# A helical minibinder against a Bacillus group-specific protein

The binder covered a surface with two neighbouring regions on the target, a group-specific protein from Bacillus. One joined an early helix to the strand and loop at the end of the chain and bore several polar and charged groups. The other was rich in tryptophan and aliphatic side chains. The first helix of the 87-residue binder lay mainly along the former, and its third helix along the latter.

Target sequence: MVQDNYDLLCLGGMLKDLKEDKKQELWIVGNNLKYSEETWKRIKNHFGTTHVIPRFISNSSFSLDGLNPMNARIILLDTWWQNKNAVNLLKSFIPLARQCRQISNI

Starting binder: MSPAERRLRRLIRRGNRLERRLEEAREEGASAEEIAEIKEQLIDVLEEIIEVLREIRAELPPEEDDGSKEPFDIWIIWQEVIKEELQ

The predicted pose of the binder on its target:
């Protein structure tokens, strides 16, 4: 079975949309800040230069304060459910976000 | 990684592929029948995801009140809402 990397294909489309609409933000949610930053570095290395600057949702209880999900595209990384903000994200942010995609690997 | 977590990862990848297919079909003006077929496959995947999420939740230690089970409860509700919206 040939395995396509649909996570990367979906990310490519999302990054293109973000480039075309500067009001939108990319939110990255991993189980912690370090994992999220390392994963973003791998994403950037795959696509080369990107001008998208993501927002990392950390484990800080204030990480979501004042954020408006209406312009957010949210990427949920592997083990994102361990993030202290996962429940609040699920209840209050993801239903209102522009888009939410789960990335199952890497 | 448990067998349930491995299956969940496969299901999420399949769901992401189907969501992309649905987006592309809508942008290209695909027939109502083609869109319905993609939705049906996506609903099936969401049902499997819900089943696996329940399985993973059940595998967590009982009486862990560190909040580890609550994300799965809400995640399941999220998938049910998406499934209902597709119908």
């Amino acid at each position: 079975m040939v395995q396509d990397n649909y996570d990367l294909l979906c990310l490519g489309g999302m990054l293109k949309d973000l480039k075309e609409d500067k009001k939108q933000e990319l939110w990255i949610v991993g189980n912690n800040l370090k994992y999220s930053e390392e994963t973003w570095k791998r994403i950037k290395n795959h696509f080369g230069t990107t001008h998208v600057i993501p927002r990392f949702i950390s484990n800080s209880s204030f990480s979501l304060d004042g954020l408006n999900p209406m312009n957010a595209r949210i990427i949920l990384l592997d083990t994102w459910w361990q993030n202290k903000n996962a429940v609040n994200l699920l209840k209050s942010f993801i239903p209102l976000a522009r888009q939410c995609r789960q990335i199952s690997n890497i | 990684m448990s067998p349930a977590e491995r299956r969940l990862r496969r299901l999420i990848r399949r769901g992401n592929r189907l969501e992309r297919r649905l987006e592309e079909a809508r942008e290209e003006g695909a027939s109502a029948e083609e869109i319905a077929e993609i939705k049906e496959q996506l609903i099936d995947v969401l049902e499997e995801i819900i089943e696996v999420l329940r399985e993973i939740r059940a595998e967590l230690p009982p009486e862990e009140d560190d909040g580890s089970k609550e994300p799965f409860d809400i995640w399941i509700i999220w998938q049910e809402v998406i499934k209902e919206e597709l119908q």

All structures and binding effects described here came from computation rather than measurement. A script chose the mutations, all in the binder, and each candidate was built from and compared with the reference, the best design up to that point.

## The tryptophan patch and the polar strand

The first candidate carried p.Pro71Val, replacing a third-helix proline that rested against the target's Val87. It was a better predicted binder and became the reference. Val71 reached the target's Trp81 and Ala86, while binder Arg9 gained a hydrogen bond to the backbone of target Ser104. Valine probably suited this nonpolar patch, and it also restored the backbone NH that proline lacks.

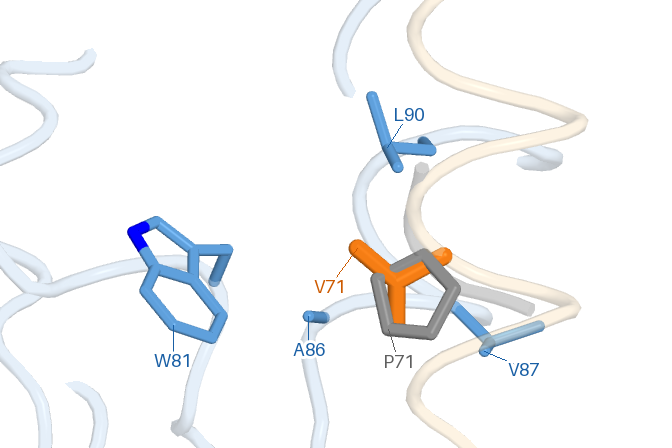
The p.Pro71Val mutation beside target Trp81, Ala86, Val87 and Leu90, with the old side chain gray, the new one orange and target residues blue. Each close-up shows one of several predicted models, with close polar atoms joined by dashes; the text goes by what most predictions agree on, which may be fewer bonds.

Next came p.Asn16Gly with p.Glu19Asp, in the first helix. Asn16 had hydrogen-bonded to the target's Asp7 and Gln102 backbone, and Glu19 had formed a salt bridge with its Arg101. The result was a poorer predicted binder, which was dropped. Asp19 kept the bridge, but Gly16 made no lasting contact. The missing hydrogen bonds and glycine's tendency to loosen helices were plausible causes, though the mutations were not tested apart.

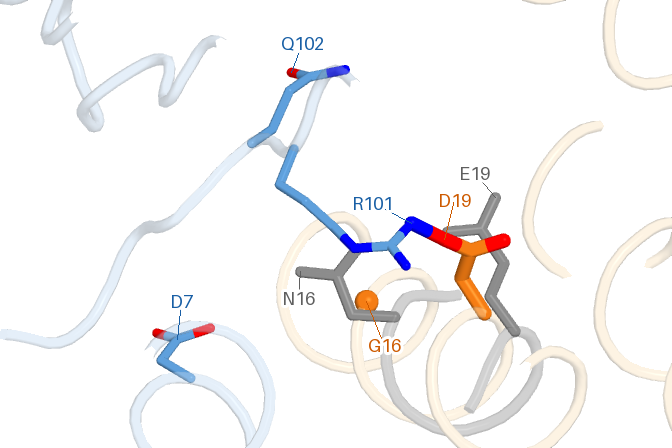
The p.Asn16Gly and p.Glu19Asp mutations with target Asp7, Arg101 and Gln102.

Another candidate combined p.Arg17Lys and p.Trp78Ile. Arg17 had leaned on the target's Tyr6, while binder Trp78 had filled a pocket lined by Leu76, Leu90, Ile94, Cys100 and Gln102. This was a far poorer predicted binder and was discarded. It could not be placed reliably on the target, so its contacts were unknown. Arginine to lysine is a mild change, which made the loss of the large indole ring the likelier cause.

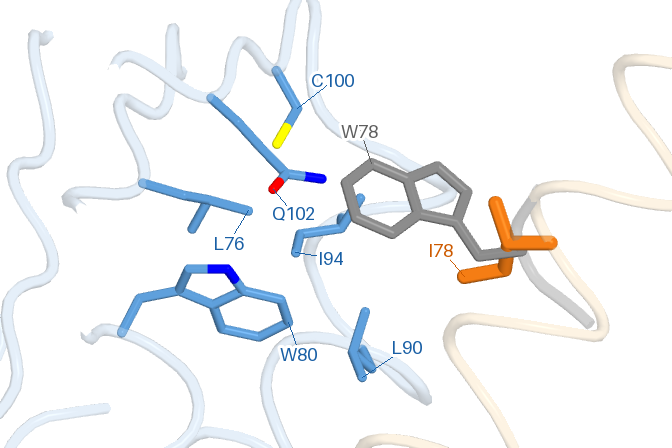
The p.Trp78Ile mutation with target Leu76, Trp80, Leu90, Ile94, Cys100 and Gln102.

## Along the first helix

The mutations p.Arg9His and p.Arg20Val replaced two arginines. Binder Arg9 had formed a salt bridge with target Asp78 and touched Ser104, while Arg20 had lain against target Leu9. A better predicted binder emerged and took over as the reference. His9 gave up the bridge, but hydrogen-bonded to the Asp78 backbone and touched Trp81 and Ser104. Val20 met the target's Tyr6. A compact nonpolar group may have suited that aromatic neighbour, but the gain could not be assigned to either mutation.

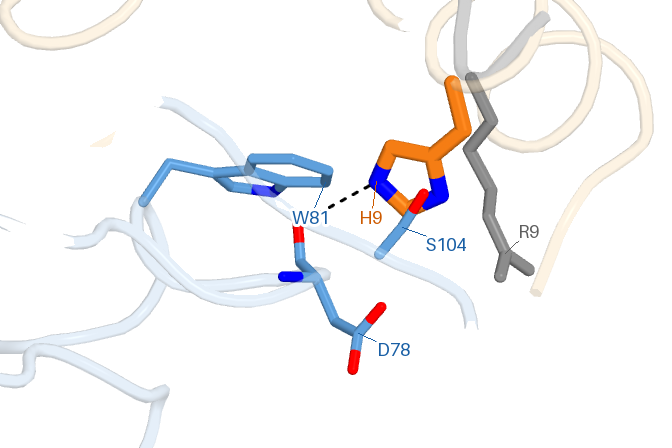
The p.Arg9His mutation with target Asp78, Trp81 and Ser104.

## The third helix against Trp81, Val87 and Lys91

In the third helix, p.Ser68Arg was paired with p.Ile74Leu. Ser68 had made no persistent contact, whereas Ile74 had touched the target's Leu90 and Lys91. The pair gave a far better predicted binder, and both were carried forward. Leu74 added Val87 to those contacts, while Arg68 found no steady partner. Elsewhere, binder Glu23 gained a salt bridge to target Arg101. Leucine branches farther from the backbone than isoleucine and favors helices more, so it may have seated this helix better, although Arg68 could have contributed indirectly.

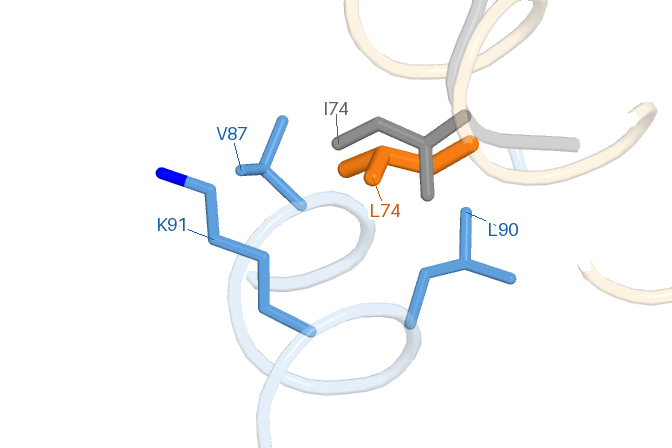
The p.Ile74Leu mutation with target Val87, Leu90 and Lys91.

The single mutation p.Glu70Leu removed a glutamate that touched the target's Val87 and formed a salt bridge with Lys91. The candidate was neither a better nor a poorer predicted binder, so the reference stood. Leu70 retained the Val87 contact without the bridge. Perhaps the ion pair contributed little, or nonpolar contact made up for it.

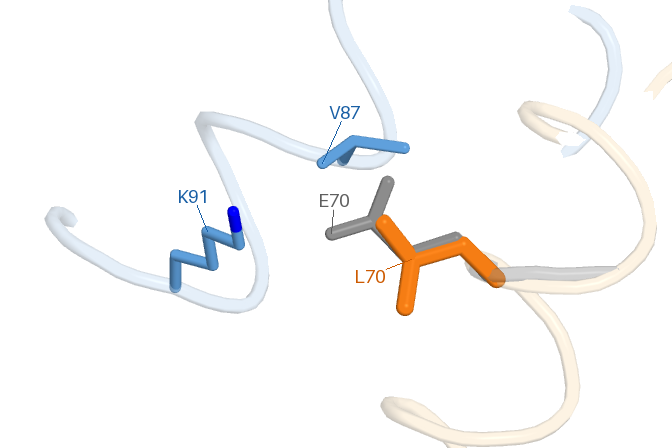
The p.Glu70Leu mutation with target Val87 and Lys91.

Then p.Glu5Val accompanied p.Val71Ala. Glu5, in the first helix, had only grazed the target's Trp81, and Val71 had contacted Trp81 and Ala86. This made a comparable predicted binder and was not retained. Val5 settled against Trp81, whereas Ala71 merely brushed Ala86, Val87 and Leu90. Packing gained at one position may have offset packing lost at the other.

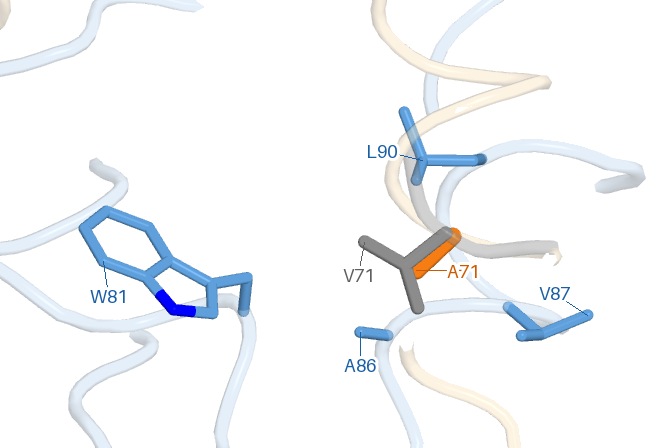
The p.Val71Ala mutation with target Trp81, Ala86, Val87 and Leu90.

## Beside Tyr6 and Arg101

With p.Arg17Gln, the arginine lying against the target's Tyr6 became neutral. As a predicted binder the candidate was essentially unchanged, and Arg17 stayed. Gln17 touched the same ring, suggesting that this contact did not need a positive charge.

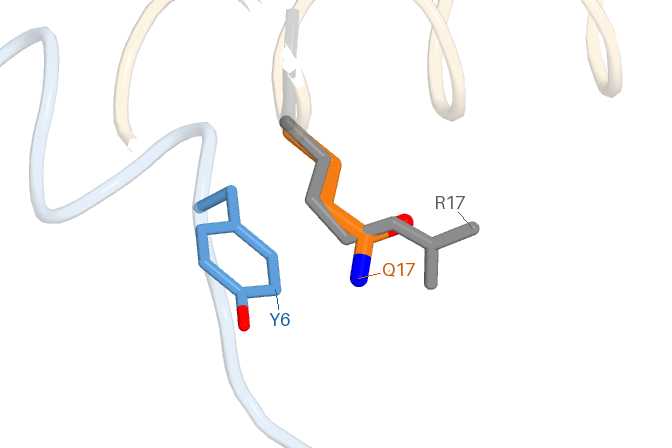
The p.Arg17Gln mutation with target Tyr6.

The next candidate joined p.Arg17Met to p.Glu19Ile. Arg17 still rested on the target's Tyr6, and Glu19 both touched Arg101 and paired with its charge. This proved a better predicted binder and became the reference. Met17 kept the Tyr6 contact, Ile19 lay against Arg101 without a salt bridge, and binder Trp75 gained a hydrogen bond to target Gln102. Arginine's hydrocarbon stem can accept a nonpolar partner, which may explain the fit of Ile19, though its effect was not isolated.

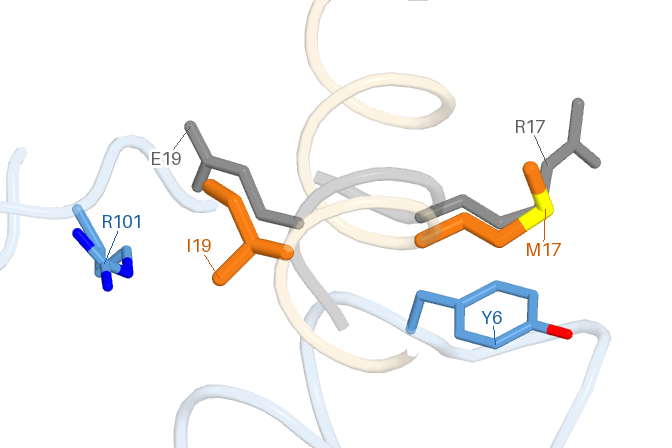
The p.Glu19Ile and p.Arg17Met mutations with target Tyr6 and Arg101.

## The hydrophobic face under the third helix

The mutations p.Arg68Glu and p.Leu74Ile were made together. Arg68 had by now skimmed the target's Trp81 and Gln82, and Leu74 had contacted Val87, Leu90 and Lys91. The candidate was a far poorer predicted binder and was set aside. Glu68 touched Trp81, Ile74 lost Val87, and binder Trp75 lost its hydrogen bond to target Gln102. Isoleucine's shape may have shifted the helix, but the charge reversal could also have mattered.

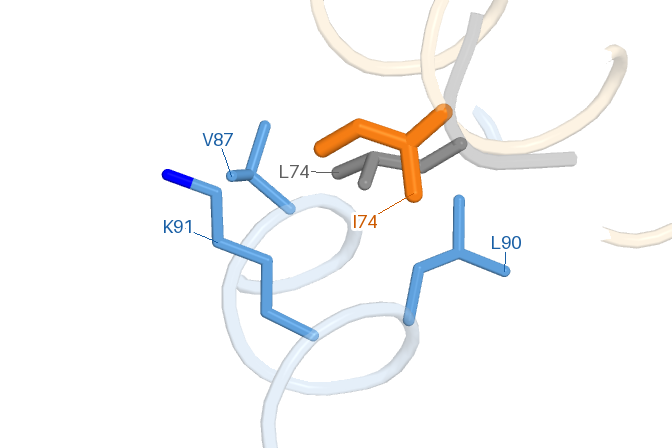
The p.Leu74Ile mutation with target Val87, Leu90 and Lys91.

Another pairing was p.Glu70Arg with p.Trp78Phe. Glu70 had touched the target's Val87 and bridged to Lys91, while binder Trp78 had occupied its pocket. A far poorer predicted binder resulted, leaving the reference in place. Arg70 kept Val87 but put positive charge near Lys91, and Phe78 retained only Ile94 from the pocket lining. Both charge repulsion and an underfilled pocket were plausible, and aromatic character alone did not preserve tryptophan's contacts.

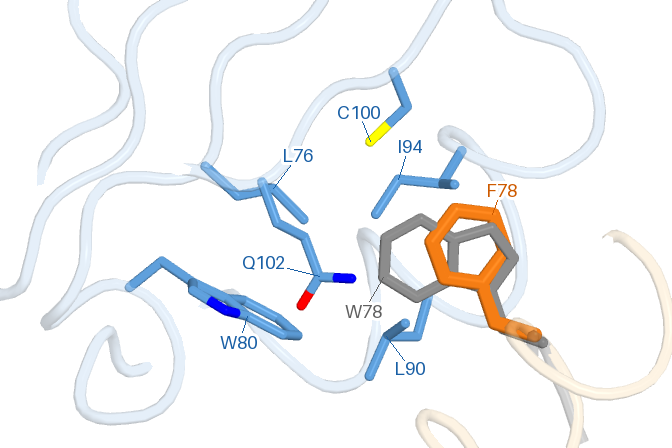
The p.Trp78Phe mutation with target Leu76, Trp80, Leu90, Ile94, Cys100 and Gln102.

The p.Leu74Ile mutation was also tried with p.Phe72Leu. Phe72 had rested on the target's Trp81, and Leu74 on Val87, Leu90 and Lys91. This candidate, a poorer predicted binder, was not kept. Leu72 still reached Trp81, while Ile74 again missed Val87. The recurrence strengthened the case for leucine at 74, although losing an aromatic partner for Trp81 might have added a cost.

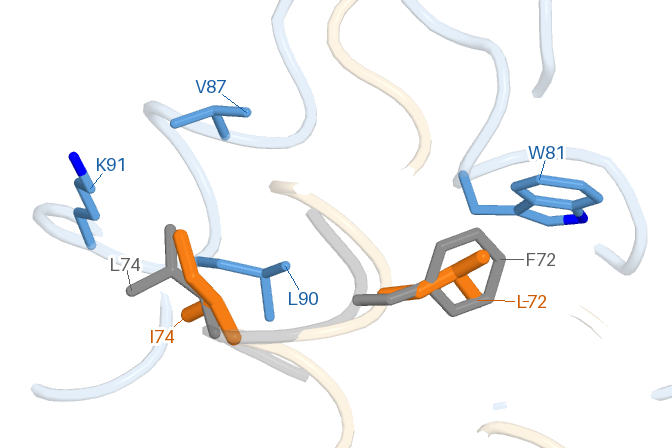
The p.Leu74Ile and p.Phe72Leu mutations with target Trp81, Val87, Leu90 and Lys91.

## Around Asp78, Asp7 and Ser104

Two starting residues returned with p.His9Arg and p.Met17Arg. In the reference, His9 touched the target's Asp78 and Met17 its Tyr6. The combination was a better predicted binder and was adopted. Arg9 restored the Asp78 salt bridge and touched Ser104, Arg17 kept Tyr6, and binder Ile12 gained contact with target Ile103 and Ser104. Because position 17 had tolerated glutamine, the bridge seemed the likelier source of the gain. It also hinted that His9 had earlier been carried along by Val20.

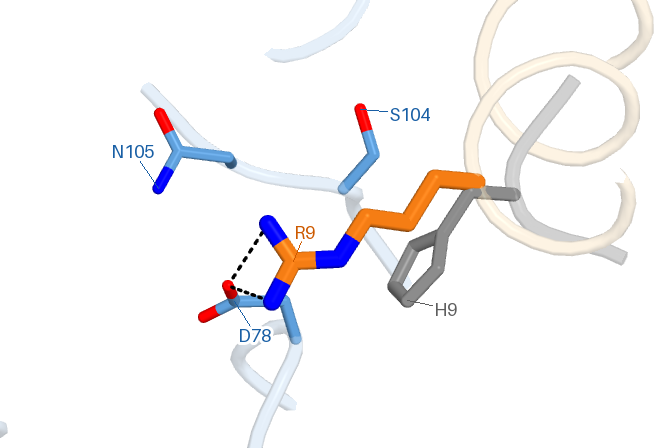
The p.His9Arg mutation with target Asp78, Ser104 and Asn105.

A further candidate carried p.Ile12Leu and p.Asn16Arg. Ile12 had lain along the target's Gln102, Ile103 and Ser104. Asn16 had touched Tyr6 and Cys10 while hydrogen-bonding to Asp7 and the Gln102 backbone. The outcome was a far poorer predicted binder, and neither mutation was kept. Arg16 formed a salt bridge with Asp7 and reached Ser104, but binder Arg13 lost both of those partners, and Leu12 only grazed Gln102. The long arginine probably crowded its neighbours, though Leu12 may have fitted less well in its own right.

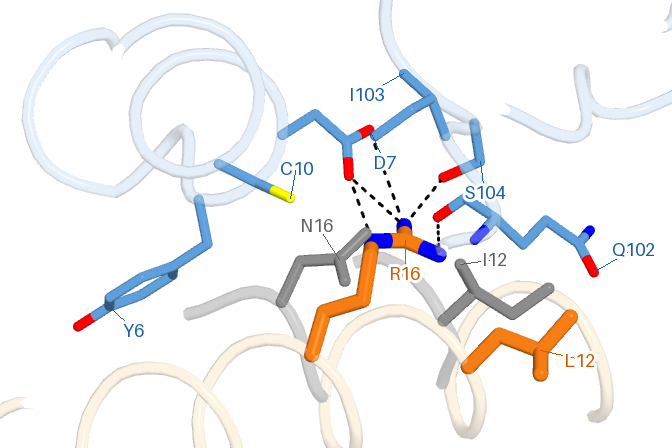
The p.Asn16Arg and p.Ile12Leu mutations with target Tyr6, Asp7, Cys10, Gln102, Ile103 and Ser104.

## The Ala86 patch and the Asp7 site

The mutation p.Val71Ile enlarged the side chain touching the target's Trp81 and Ala86. It yielded an about equally good predicted binder, so valine remained. Ile71 kept those contacts and added Val87. The patch apparently had room for the extra carbon but gained little from it.

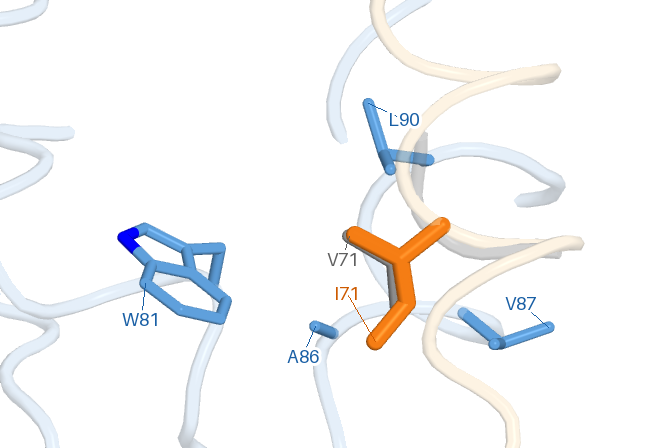
The p.Val71Ile mutation with target Trp81, Ala86, Val87 and Leu90.

On its own, p.Asn16Lys replaced the asparagine that touched the target's Tyr6 and Cys10 and hydrogen-bonded to Asp7 and the Gln102 backbone. The candidate was a far poorer predicted binder and was dropped. Lys16 bridged to Asp7 and kept the backbone bond, but left Tyr6 and Cys10, while binder Ile12 lost target Ile103 and Ser104. A new salt bridge apparently could not replace the snug fit of a short amide.

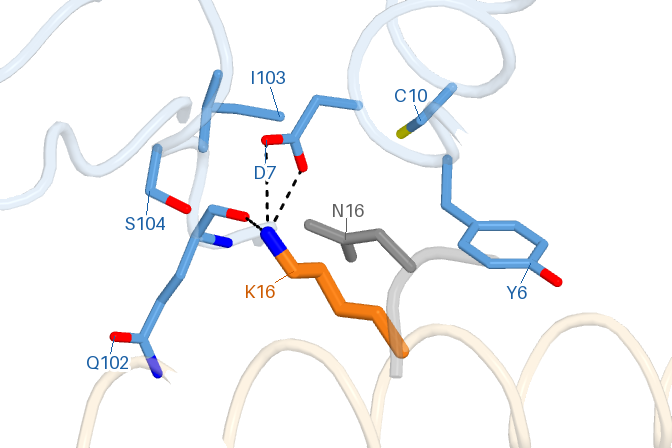
The p.Asn16Lys mutation with target Tyr6, Asp7, Cys10, Gln102, Ile103 and Ser104.

## The whole interface

The best design overall was the reference reached with p.His9Arg and p.Met17Arg. It differed from the start by p.Glu19Ile, p.Arg20Val, p.Ser68Arg, p.Pro71Val and p.Ile74Leu, and was a far better predicted binder, with a confidently modelled interface.

Final binder: MSPAERRLRRLIRRGNRLIVRLEEAREEGASAEEIAEIKEQLIDVLEEIIEVLREIRAELPPEEDDGRKEVFDLWIIWQEVIKEELQ

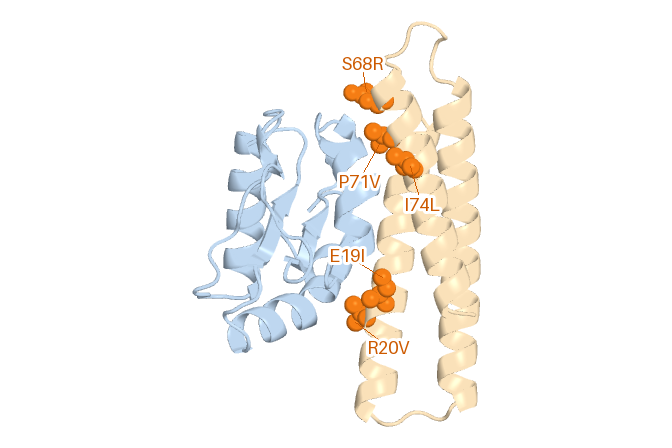
The final complex, with the target pale blue, the binder pale orange and side chains that differ from the start shown as orange spheres.

On the binder's third helix, the predictions favored tryptophan at 78 to fill the target's Leu76–Leu90–Ile94 pocket, leucine at 74 to reach Val87, and valine or isoleucine at 71 beside Trp81. Binder Phe72 and Trp75 also covered Trp81, and Arg68 lay against it, though none was tested alone.

On the first helix, they favored a compact asparagine at 16, linking the target's Asp7 and Gln102 backbone, and arginine at 9 opposite Asp78. Binder Ile12 and Arg13 supported this region, while nonpolar residues at 19 and 20 appeared to suit the target's Arg101 and Tyr6. Position 17 was permissive, and position 70 could do without its salt bridge.

The predictions argued most directly against lysine at 16. From paired mutations, they also disfavored glycine or arginine there, smaller residues at 78, isoleucine at 74 and, less certainly, positive charge at 70 or negative charge at 68. Overall, they favored side chains that fitted each site closely, with salt bridges added only where neighbouring contacts survived.